Student: What is the target, and where does the binder sit?

Tutor: It is a DUF2171 domain-containing protein from Alphaproteobacteria, possibly just one domain. An antibody Fv sits across a charge-rich surface of loops, strand edges and a helix. Everything here, structures and binding effects alike, is computed and has not been tested experimentally.

Student: Here is the target sequence: MTADIFAIREHMEVIGKDGRHVGEVDHVLDRDIKLTRRDSEAIDGKHHLIPLDWVERVAPNERKVFLSCTQAEAEQRWRPVQ

And the starting Fv: VH: QVQLVQSGAEVKKPGSSVKVSCKASGGTFSTFVFSWVRQAPGQGLEWMGWINLLRGETNYAQKFQGRVIITADESSNTAYMELNSLKSEDTAVYYCAKIEKISRPGGGGGGSEINWIWGQGTMVTVSS VL: DIVLTQTPLSLPVSLGDQASISCRSSQSDDDDDEEPVAHWYLQKPGQSPKLLIYKTSNRASGVPDRFSGSGSGTDFTLKISRVEAEDLGVYFCSQINHSGTYTFGAGTKLELK

The two are predicted to dock like this:
Amino acid sequence: MTADIFAIREHMEVIGKDGRHVGEVDHVLDRDIKLTRRDSEAIDGKHHLIPLDWVERVAPNERKVFLSCTQAEAEQRWRPVQ
Amino acid sequence: QVQLVQSGAEVKKPGSSVKVSCKASGGTFSTFVFSWVRQAPGQGLEWMGWINLLRGETNYAQKFQGRVIITADESSNTAYMELNSLKSEDTAVYYCAKIEKISRPGGGGGGSEINWIWGQGTMVTVSS
Amino acid sequence: DIVLTQTPLSLPVSLGDQASISCRSSQSDDDDDEEPVAHWYLQKPGQSPKLLIYKTSNRASGVPDRFSGSGSGTDFTLKISRVEAEDLGVYFCSQINHSGTYTFGAGTKLELK
């Protein structure tokens, strides 16, 4: 099933398949979600990119984006923005 | 649970170097971010730099650029901080800390909680 | 480079008093990503710092509700509604900048009169 990536909006919460908080949408790029810095201060203080291919489900009424990977997997593989 | 044990106190002469070790137990060492902070007697906290093992990156405070080297050895689960060209004003307790993001359920606000798991500190005294 | 200015540097109190500690950041309002936030730590004598408040207003786990944090722009405040003996020590605010560097304030010593 193809996730409705066009429903992704600023300030939606990004949640891993394990139900854990990953981050908050800053805005959507061509192939990625750029997350706010709110959740990277414990690491490097930078924005991070979540590939749109990782999105399993978008729930606009709940203001949530659900990933196909866990929070830990996302944080191991996501890329910082310079 | 992660625990950090640092090397013992050292007395050094001006112009020499010190290398403080920080051995971690628990967790997955190759994913750790270690921060180094010092505190001179009666003074506040001064951040020196961090090493991010997952990404293979270091970042140094501008004040210490060129004098500090932060490294890690995955085979021994140990992080190191080396400070060169010591002066008397480098007399301080040196702390290592593991920085971690606290995992939490979705549906909360305010972003992620951070935590610092601190080592016990290493006193370095620089005197003639 | 962020500079965090704490006031006061020393805050003498009696037990049961309210206490208020200020932290002012040199961070620019021209950042277009997010509003600045600050974190607060307490260091008791002979101990490492412990987190009290993260991201300006959120209490860390196990922190009593007599502690509260607030902020507007680059000004941040920590309040203690009723000081207890276990609250004595040095309070630090901190920030991380967009380059991943950490800064601590100079500290505010909360001590008995």

Tutor: H: and L: mark the binder's heavy and light chains, and unprefixed residues are the target's. Numbering is sequential along each chain, not an antibody scheme. Each round is compared with the incumbent, the best design so far.

Student: The first round combines H:L54I in CDR-H2 with H:S103K and H:G107S in CDR-H3. H:Leu54 rests against Gln76, H:Ser103 hydrogen-bonds to Gln71, and the H:Gly107 backbone bonds to Glu13. Would these edits likely compromise the binder's hold?

Tutor: Yes, the predicted hold weakens, and no reliable bound structure emerges. Lysine may be too long for serine's place, but no single edit can be blamed.

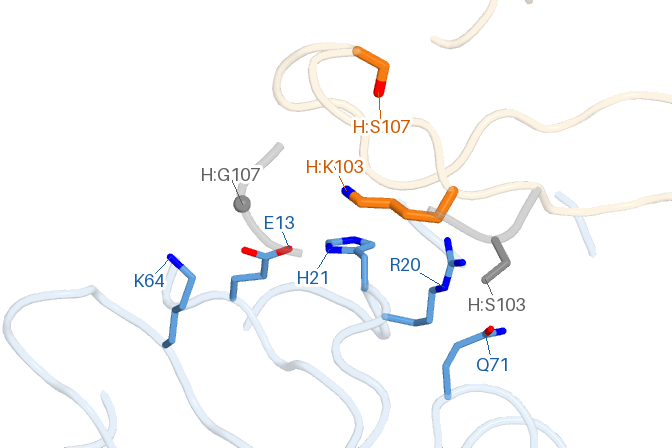
H:S103K and H:G107S laid onto the earlier pose near Glu13, Arg20 and Gln71, with old side chains gray, new ones orange and target residues blue. Only one of the repeated predictions is pictured each time, with dashes for its possible hydrogen bonds; the description keeps to bonds found in a majority of the models.

Student: In what direction, if any, would H:G107H move binding, given that glycine's backbone bond to Glu13?

Tutor: Downward, by prediction, with no trustworthy pose. This loop may need glycine's flexibility or small size to present its backbone.

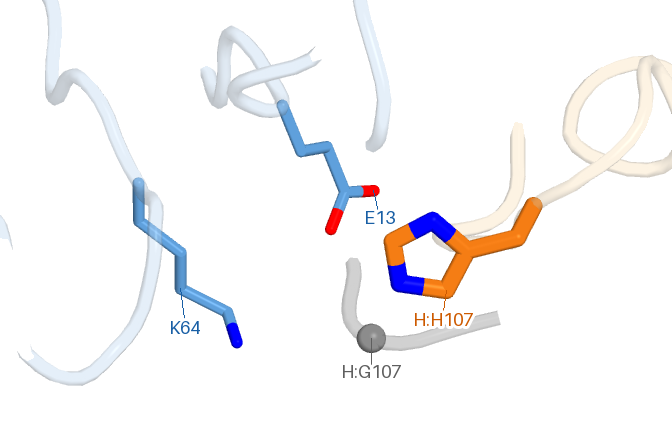
H:G107H laid onto the earlier pose, beside Glu13 and Lys64.

Student: In CDR-L1, L:Glu34 lies against Thr36 and Arg37, making a salt bridge and a bond to the arginine's backbone. Where does L:E34Q land relative to the incumbent?

Tutor: On par in the predictions, so it is not kept. Glutamine retains only the Thr36 contact. The lost salt bridge may be worth little, or may be offset by a new one between H:Glu57 and Lys46.

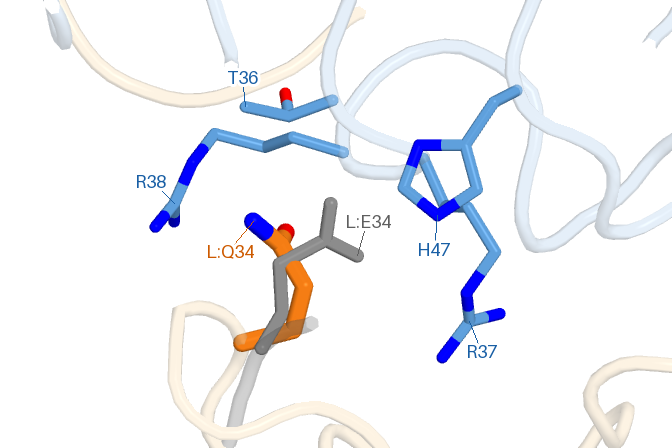
L:E34Q with Thr36, Arg37, Arg38 and His47.

Student: Next come H:K101R, H:P105E and L:E34V. In CDR-H3, H:Lys101 pairs with Glu75 and bonds to the Val22 backbone, while H:Pro105 grazes Gly19, Arg20 and His21. L:Glu34 holds Arg37. Would the hold suffer?

Tutor: Yes, severely in the models, which settle on no pose. Arginine's broader tip might misfit, or losing proline might loosen the loop, but the effects cannot be separated.

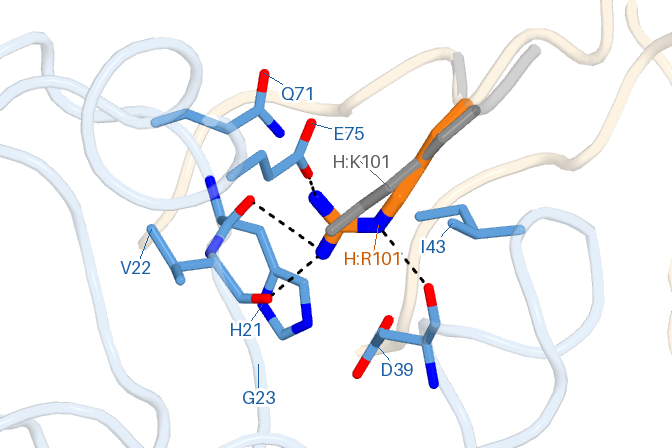
H:K101R with Val22, Asp39, Ile43 and Glu75.

Student: L:Thr101 in CDR-L3 has no lasting target contact. Which way would L:T101D move binding?

Tutor: Upward, as computed, making this the incumbent. The aspartate makes no steady contact either, but H:Arg104 gains a salt bridge to Glu13 and another hydrogen bond to His21. The effect appears indirect, by a route the contacts do not reveal.

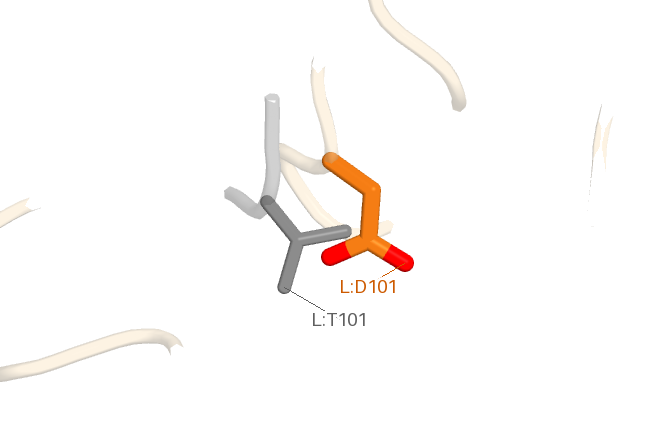
L:T101D, with no target residue close enough to be drawn.

Student: H:Ser103 now hydrogen-bonds to both Arg20 and Gln71. Where does H:S103E land?

Tutor: Below the incumbent, by prediction. Glutamate only brushes Arg20, and neighboring H:Arg104 loses its bonds to Glu13 and His21. A short hydroxyl side chain probably seats this loop better than a long charged one, even beside an arginine.

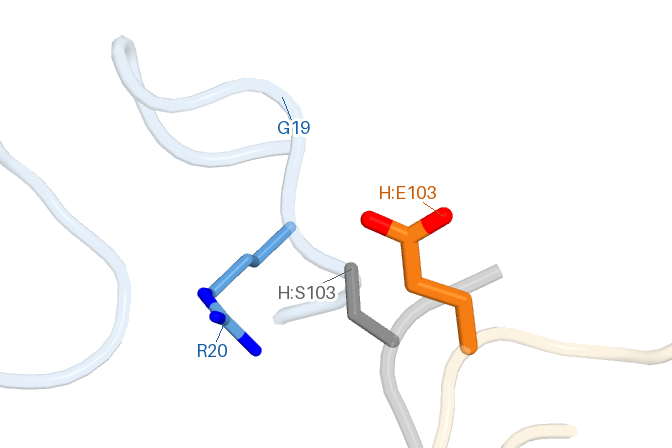
H:S103E near Gly19 and Arg20, with the old binder laid onto the new pose.

Student: Neither H:Thr31 in CDR-H1 nor H:Ile102 in CDR-H3 steadily touches the target. Would H:T31F with H:I102R compromise the hold?

Tutor: Yes, the expected loss is large, and no dependable pose appears. The contacts explain neither why nor which edit is responsible.

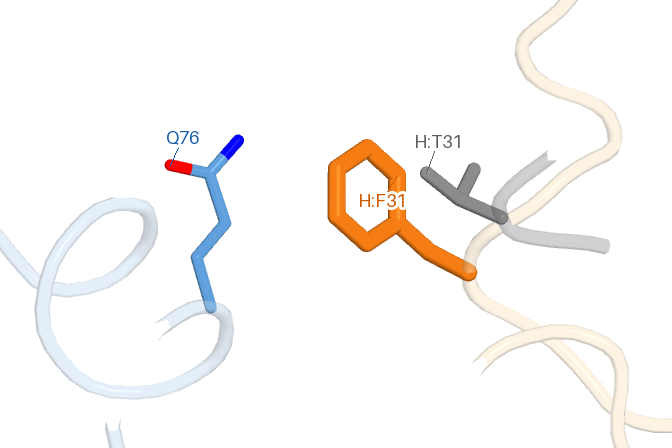
H:T31F laid onto the earlier pose, near Gln76.

Student: Now H:G106L, H:I114G and L:Y102F. H:Gly106 pairs backbone to backbone with Gly19, H:Ile114 leans on Glu41 and Ala42, and L:Tyr102 in CDR-L3 bonds to the Glu41 backbone. Which way does binding go?

Tutor: Steeply downward in the predictions, without a credible pose. The edits add bulk to a glycine stretch, remove a packing side chain and delete a hydroxyl. Any of those could contribute.

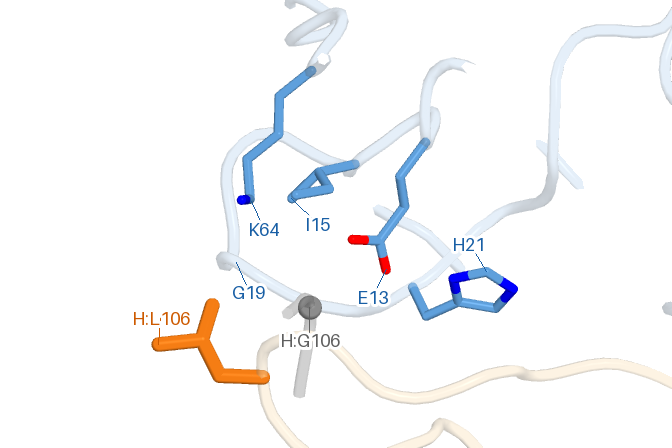
H:G106L laid onto the earlier pose, near Glu13, Ile15, Gly19 and His21.

Student: Where does H:F29Y with H:T31F land? Both original CDR-H1 residues lack steady target contacts.

Tutor: Above the incumbent in the models, so both edits are carried forward. H:Tyr29 stays out of contact, while H:Phe31 nestles among Ser40, Ile43, Asp44, His48, Glu75 and Trp78. H:Ile99 and H:Ile114 also reach Ile43. The ring plausibly fills a hollow between loop and helix, though this pair alone cannot assign credit.

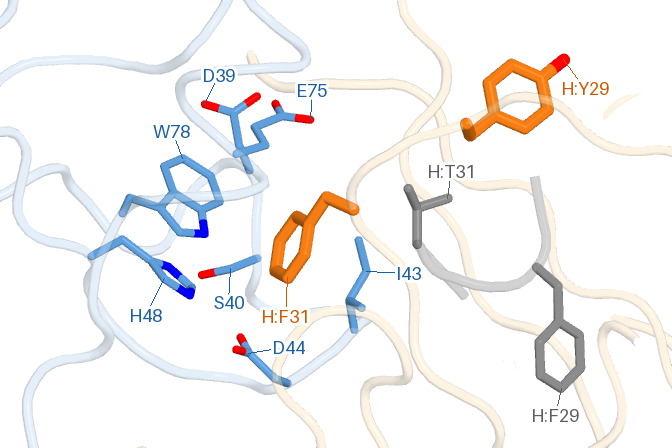
H:T31F and H:F29Y with Ser40, Ile43, His48, Glu75 and Trp78, the old binder laid onto the new pose.

Student: L:Ser99 in CDR-L3 skims Asp44 and Lys46. Would L:S99R compromise the hold?

Tutor: Yes, greatly, by prediction. Arginine merely skims Lys46, forming no salt bridge with Asp44, and H:Pro105 comes off Arg20. Such small contact changes do not account for the size of the drop.

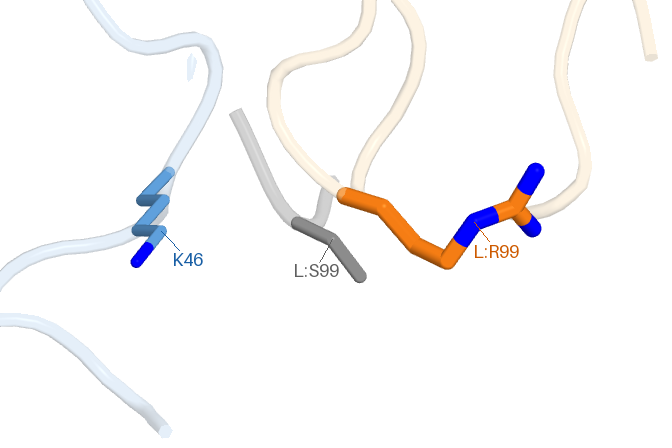
L:S99R beside Lys46.

Student: Suppose L:S99R comes with H:S112E. In CDR-H3, H:Ser112 bonds to Asp39 through both backbone and side chain. In what direction would binding move?

Tutor: Far downward, as modelled, with no convincing pose. Glutamate could repel Asp39, but L:S99R alone already fares badly, so the glutamate's share is unclear.

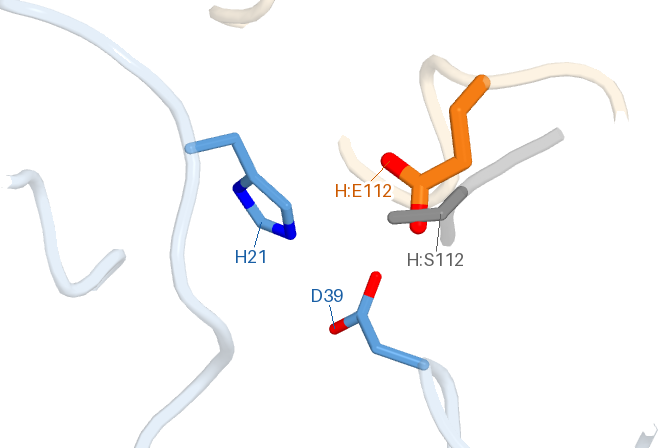
H:S112E laid onto the earlier pose, near His21 and Asp39.

Student: H:Arg104 lies against His21, and their backbones share a hydrogen bond. Where does H:R104S land?

Tutor: Far below the incumbent in the predictions. The backbone bond survives, but the packing against His21 goes, as does H:Pro105's against Arg20. Arginine's long side chain probably helps brace the loop in a way serine cannot.

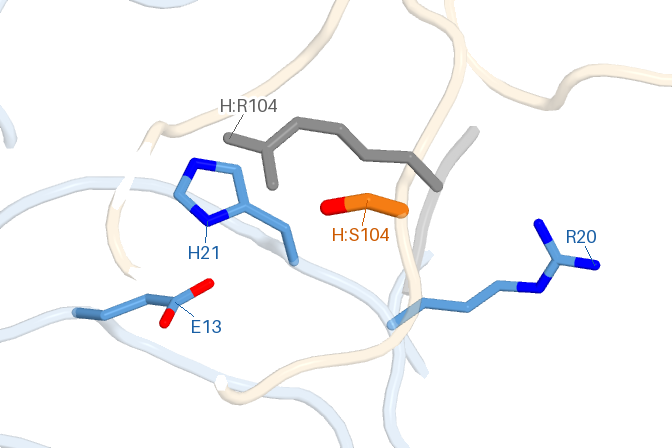
H:R104S with Glu13, Arg20 and His21.

Student: H:F31T restores threonine where the ring sits between Ile43, His48 and Trp78, leaving H:Tyr29 in place. Would that compromise the hold?

Tutor: Yes, the predicted hold weakens sharply. Threonine reaches only Ile43, and CDR-H3 loses bonds to Val22 and Arg20. This isolates phenylalanine's contribution in this background, and suggests that it also steadies the neighboring loop.

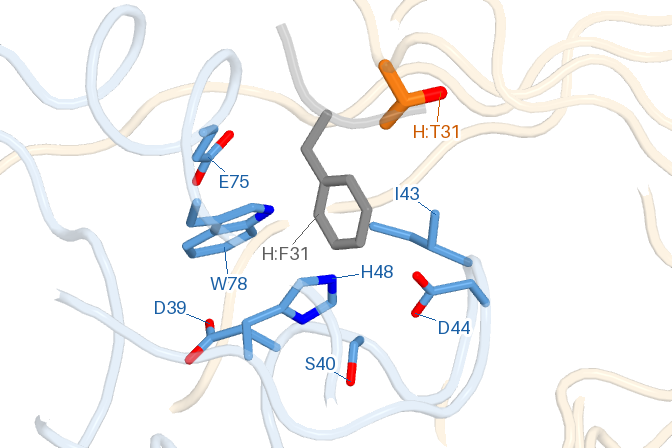
H:F31T with Ser40, Ile43, Asp44, His48, Glu75 and Trp78.

Student: What about H:I102R with L:S99R? The isoleucine has no steady contact, and the serine just grazes Asp44 and Lys46. Does binding move?

Tutor: It is expected to stay put, and the incumbent remains. H:Arg102 finds no steady partner, and L:Arg99 grazes the same residues as serine. H:I102R apparently offsets the cost of L:S99R, for reasons the contacts do not show.

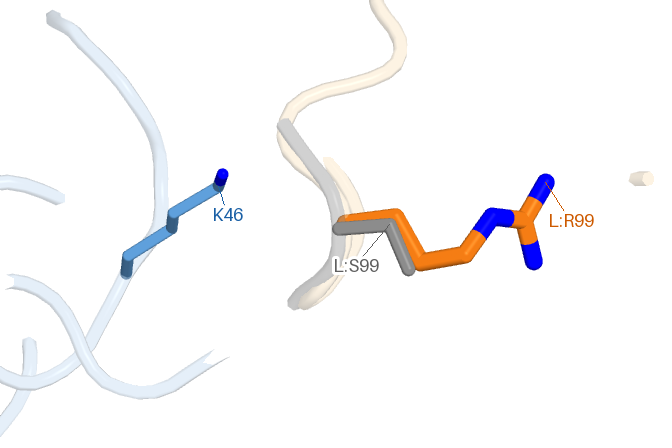
L:S99R, from the variant with H:I102R, beside Lys46.

Student: Now H:L53P joins H:S112E and L:S99R. H:Leu53 in CDR-H2 has no steady contact, H:Ser112 bonds to Asp39, and L:Ser99 brushes Asp44 and Lys46. Where does this land?

Tutor: Far above the incumbent, by prediction, and all three edits are kept. Neither H:Pro53 nor H:Glu112 steadily touches the target, and L:Arg99 still only brushes it. However, H:Arg55 now lies against Trp78, and H:Arg104 forms a salt bridge with Asp39, which H:Ser112 used to hold. The same variant without proline fares very poorly, so H:L53P makes the difference in this combination, perhaps by reshaping or stiffening CDR-H2.

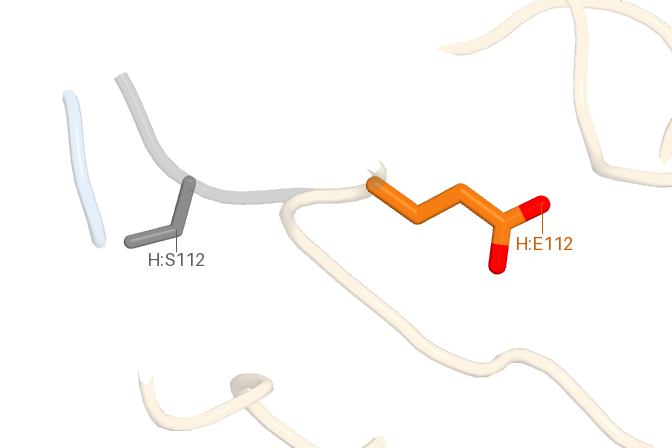
H:S112E with the old binder laid onto the new pose and no target residue close enough to be drawn.

Student: H:Phe31 still touches Ser40, Ile43, Asp44, His48, Glu75 and Trp78. Would H:F31L compromise the hold?

Tutor: Yes, the modelled hold weakens. Leucine keeps much of the packing and adds a backbone bond to Glu75, but no longer packs against that residue or His48. The bridge from H:Arg104 to Asp39 also disappears. A broad, flat ring seems to fill this space better than a branched chain.

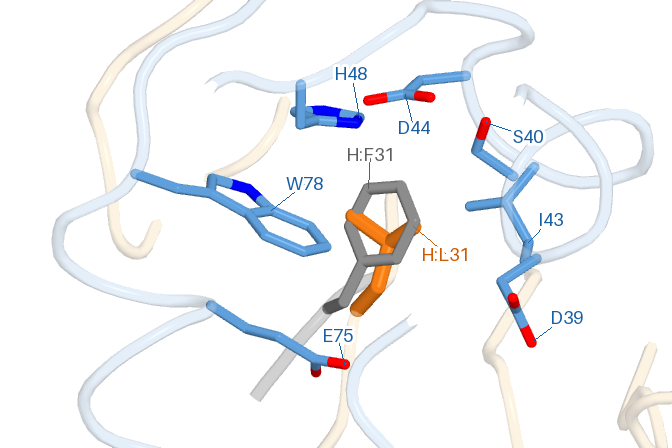
H:F31L with Ser40, Ile43, Asp44, His48, Glu75 and Trp78.

Student: Which way would H:S30D with H:F31M move binding? H:Ser30 bonds to Gln71 and Glu75 and touches Ala72, next to that same phenylalanine.

Tutor: Strongly downward, as computed. Methionine, like leucine, misses His48. Aspartate keeps the Gln71 bond but brings negative charge close to Glu75. Repulsion and poorer filling may both contribute, though neither edit is tested alone.

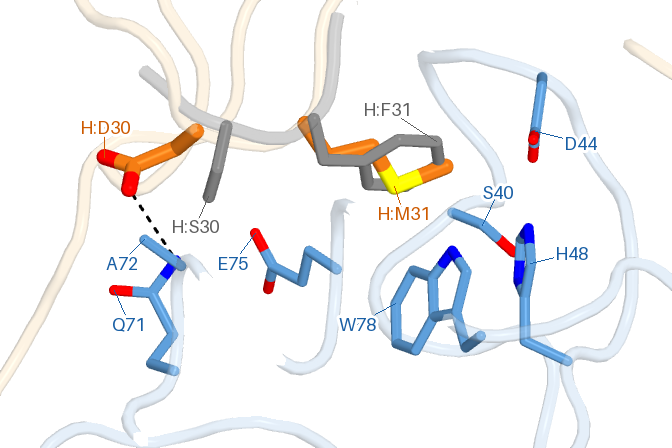
H:F31M and H:S30D with His48, Gln71, Ala72, Glu75 and Trp78.

Student: Which design comes out best overall?

Tutor: The one carrying H:F29Y, H:T31F, H:L53P, H:S112E, L:S99R and L:T101D. It is predicted to bind far better than the start, with a confidently modelled interface.

Its sequence is: VH: QVQLVQSGAEVKKPGSSVKVSCKASGGTYSFFVFSWVRQAPGQGLEWMGWINPLRGETNYAQKFQGRVIITADESSNTAYMELNSLKSEDTAVYYCAKIEKISRPGGGGGGEEINWIWGQGTMVTVSS VL: DIVLTQTPLSLPVSLGDQASISCRSSQSDDDDDEEPVAHWYLQKPGQSPKLLIYKTSNRASGVPDRFSGSGSGTDFTLKISRVEAEDLGVYFCSQINHRGDYTFGAGTKLELK

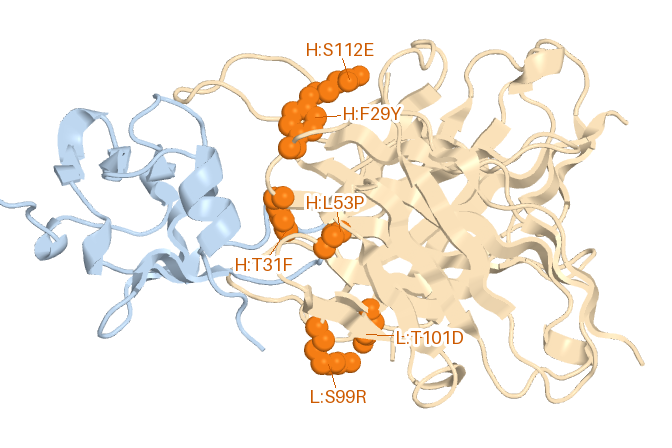
The whole final complex, with the target pale blue, the binder pale orange and side chains that differ from the start as orange spheres.

Student: So what does this target want from a binder?

Tutor: The predictions favor an aromatic ring at H:31, reaching Ile43, His48 and Trp78, over a small or aliphatic side chain. Beside it, H:Ser30 and H:Lys101 offer Glu75 a hydrogen bond and a positive charge, although neither is tested alone.

In CDR-H3, they favor a small hydroxyl at H:103 for Arg20 and Gln71, a long arginine at H:104 for His21 and Asp39, and glycine at H:107, in the stretch whose backbone meets Gly19 and Glu13. H:Ile99 and H:Ile114 provide hydrophobic cover around Ala42 and Ile43, while the charge at L:34 seems dispensable in the starting design.

They also favor H:Pro53 and L:Asp101, which act without steady contact, the proline being tested only alongside H:Glu112 and L:Arg99. The models argue against bulk at H:107, shortening H:Arg104, a long acid at H:103 and probably an acid facing Glu75. Nor should L:Arg99 be borrowed on its own, since its predicted effect depends on the edits that accompany it.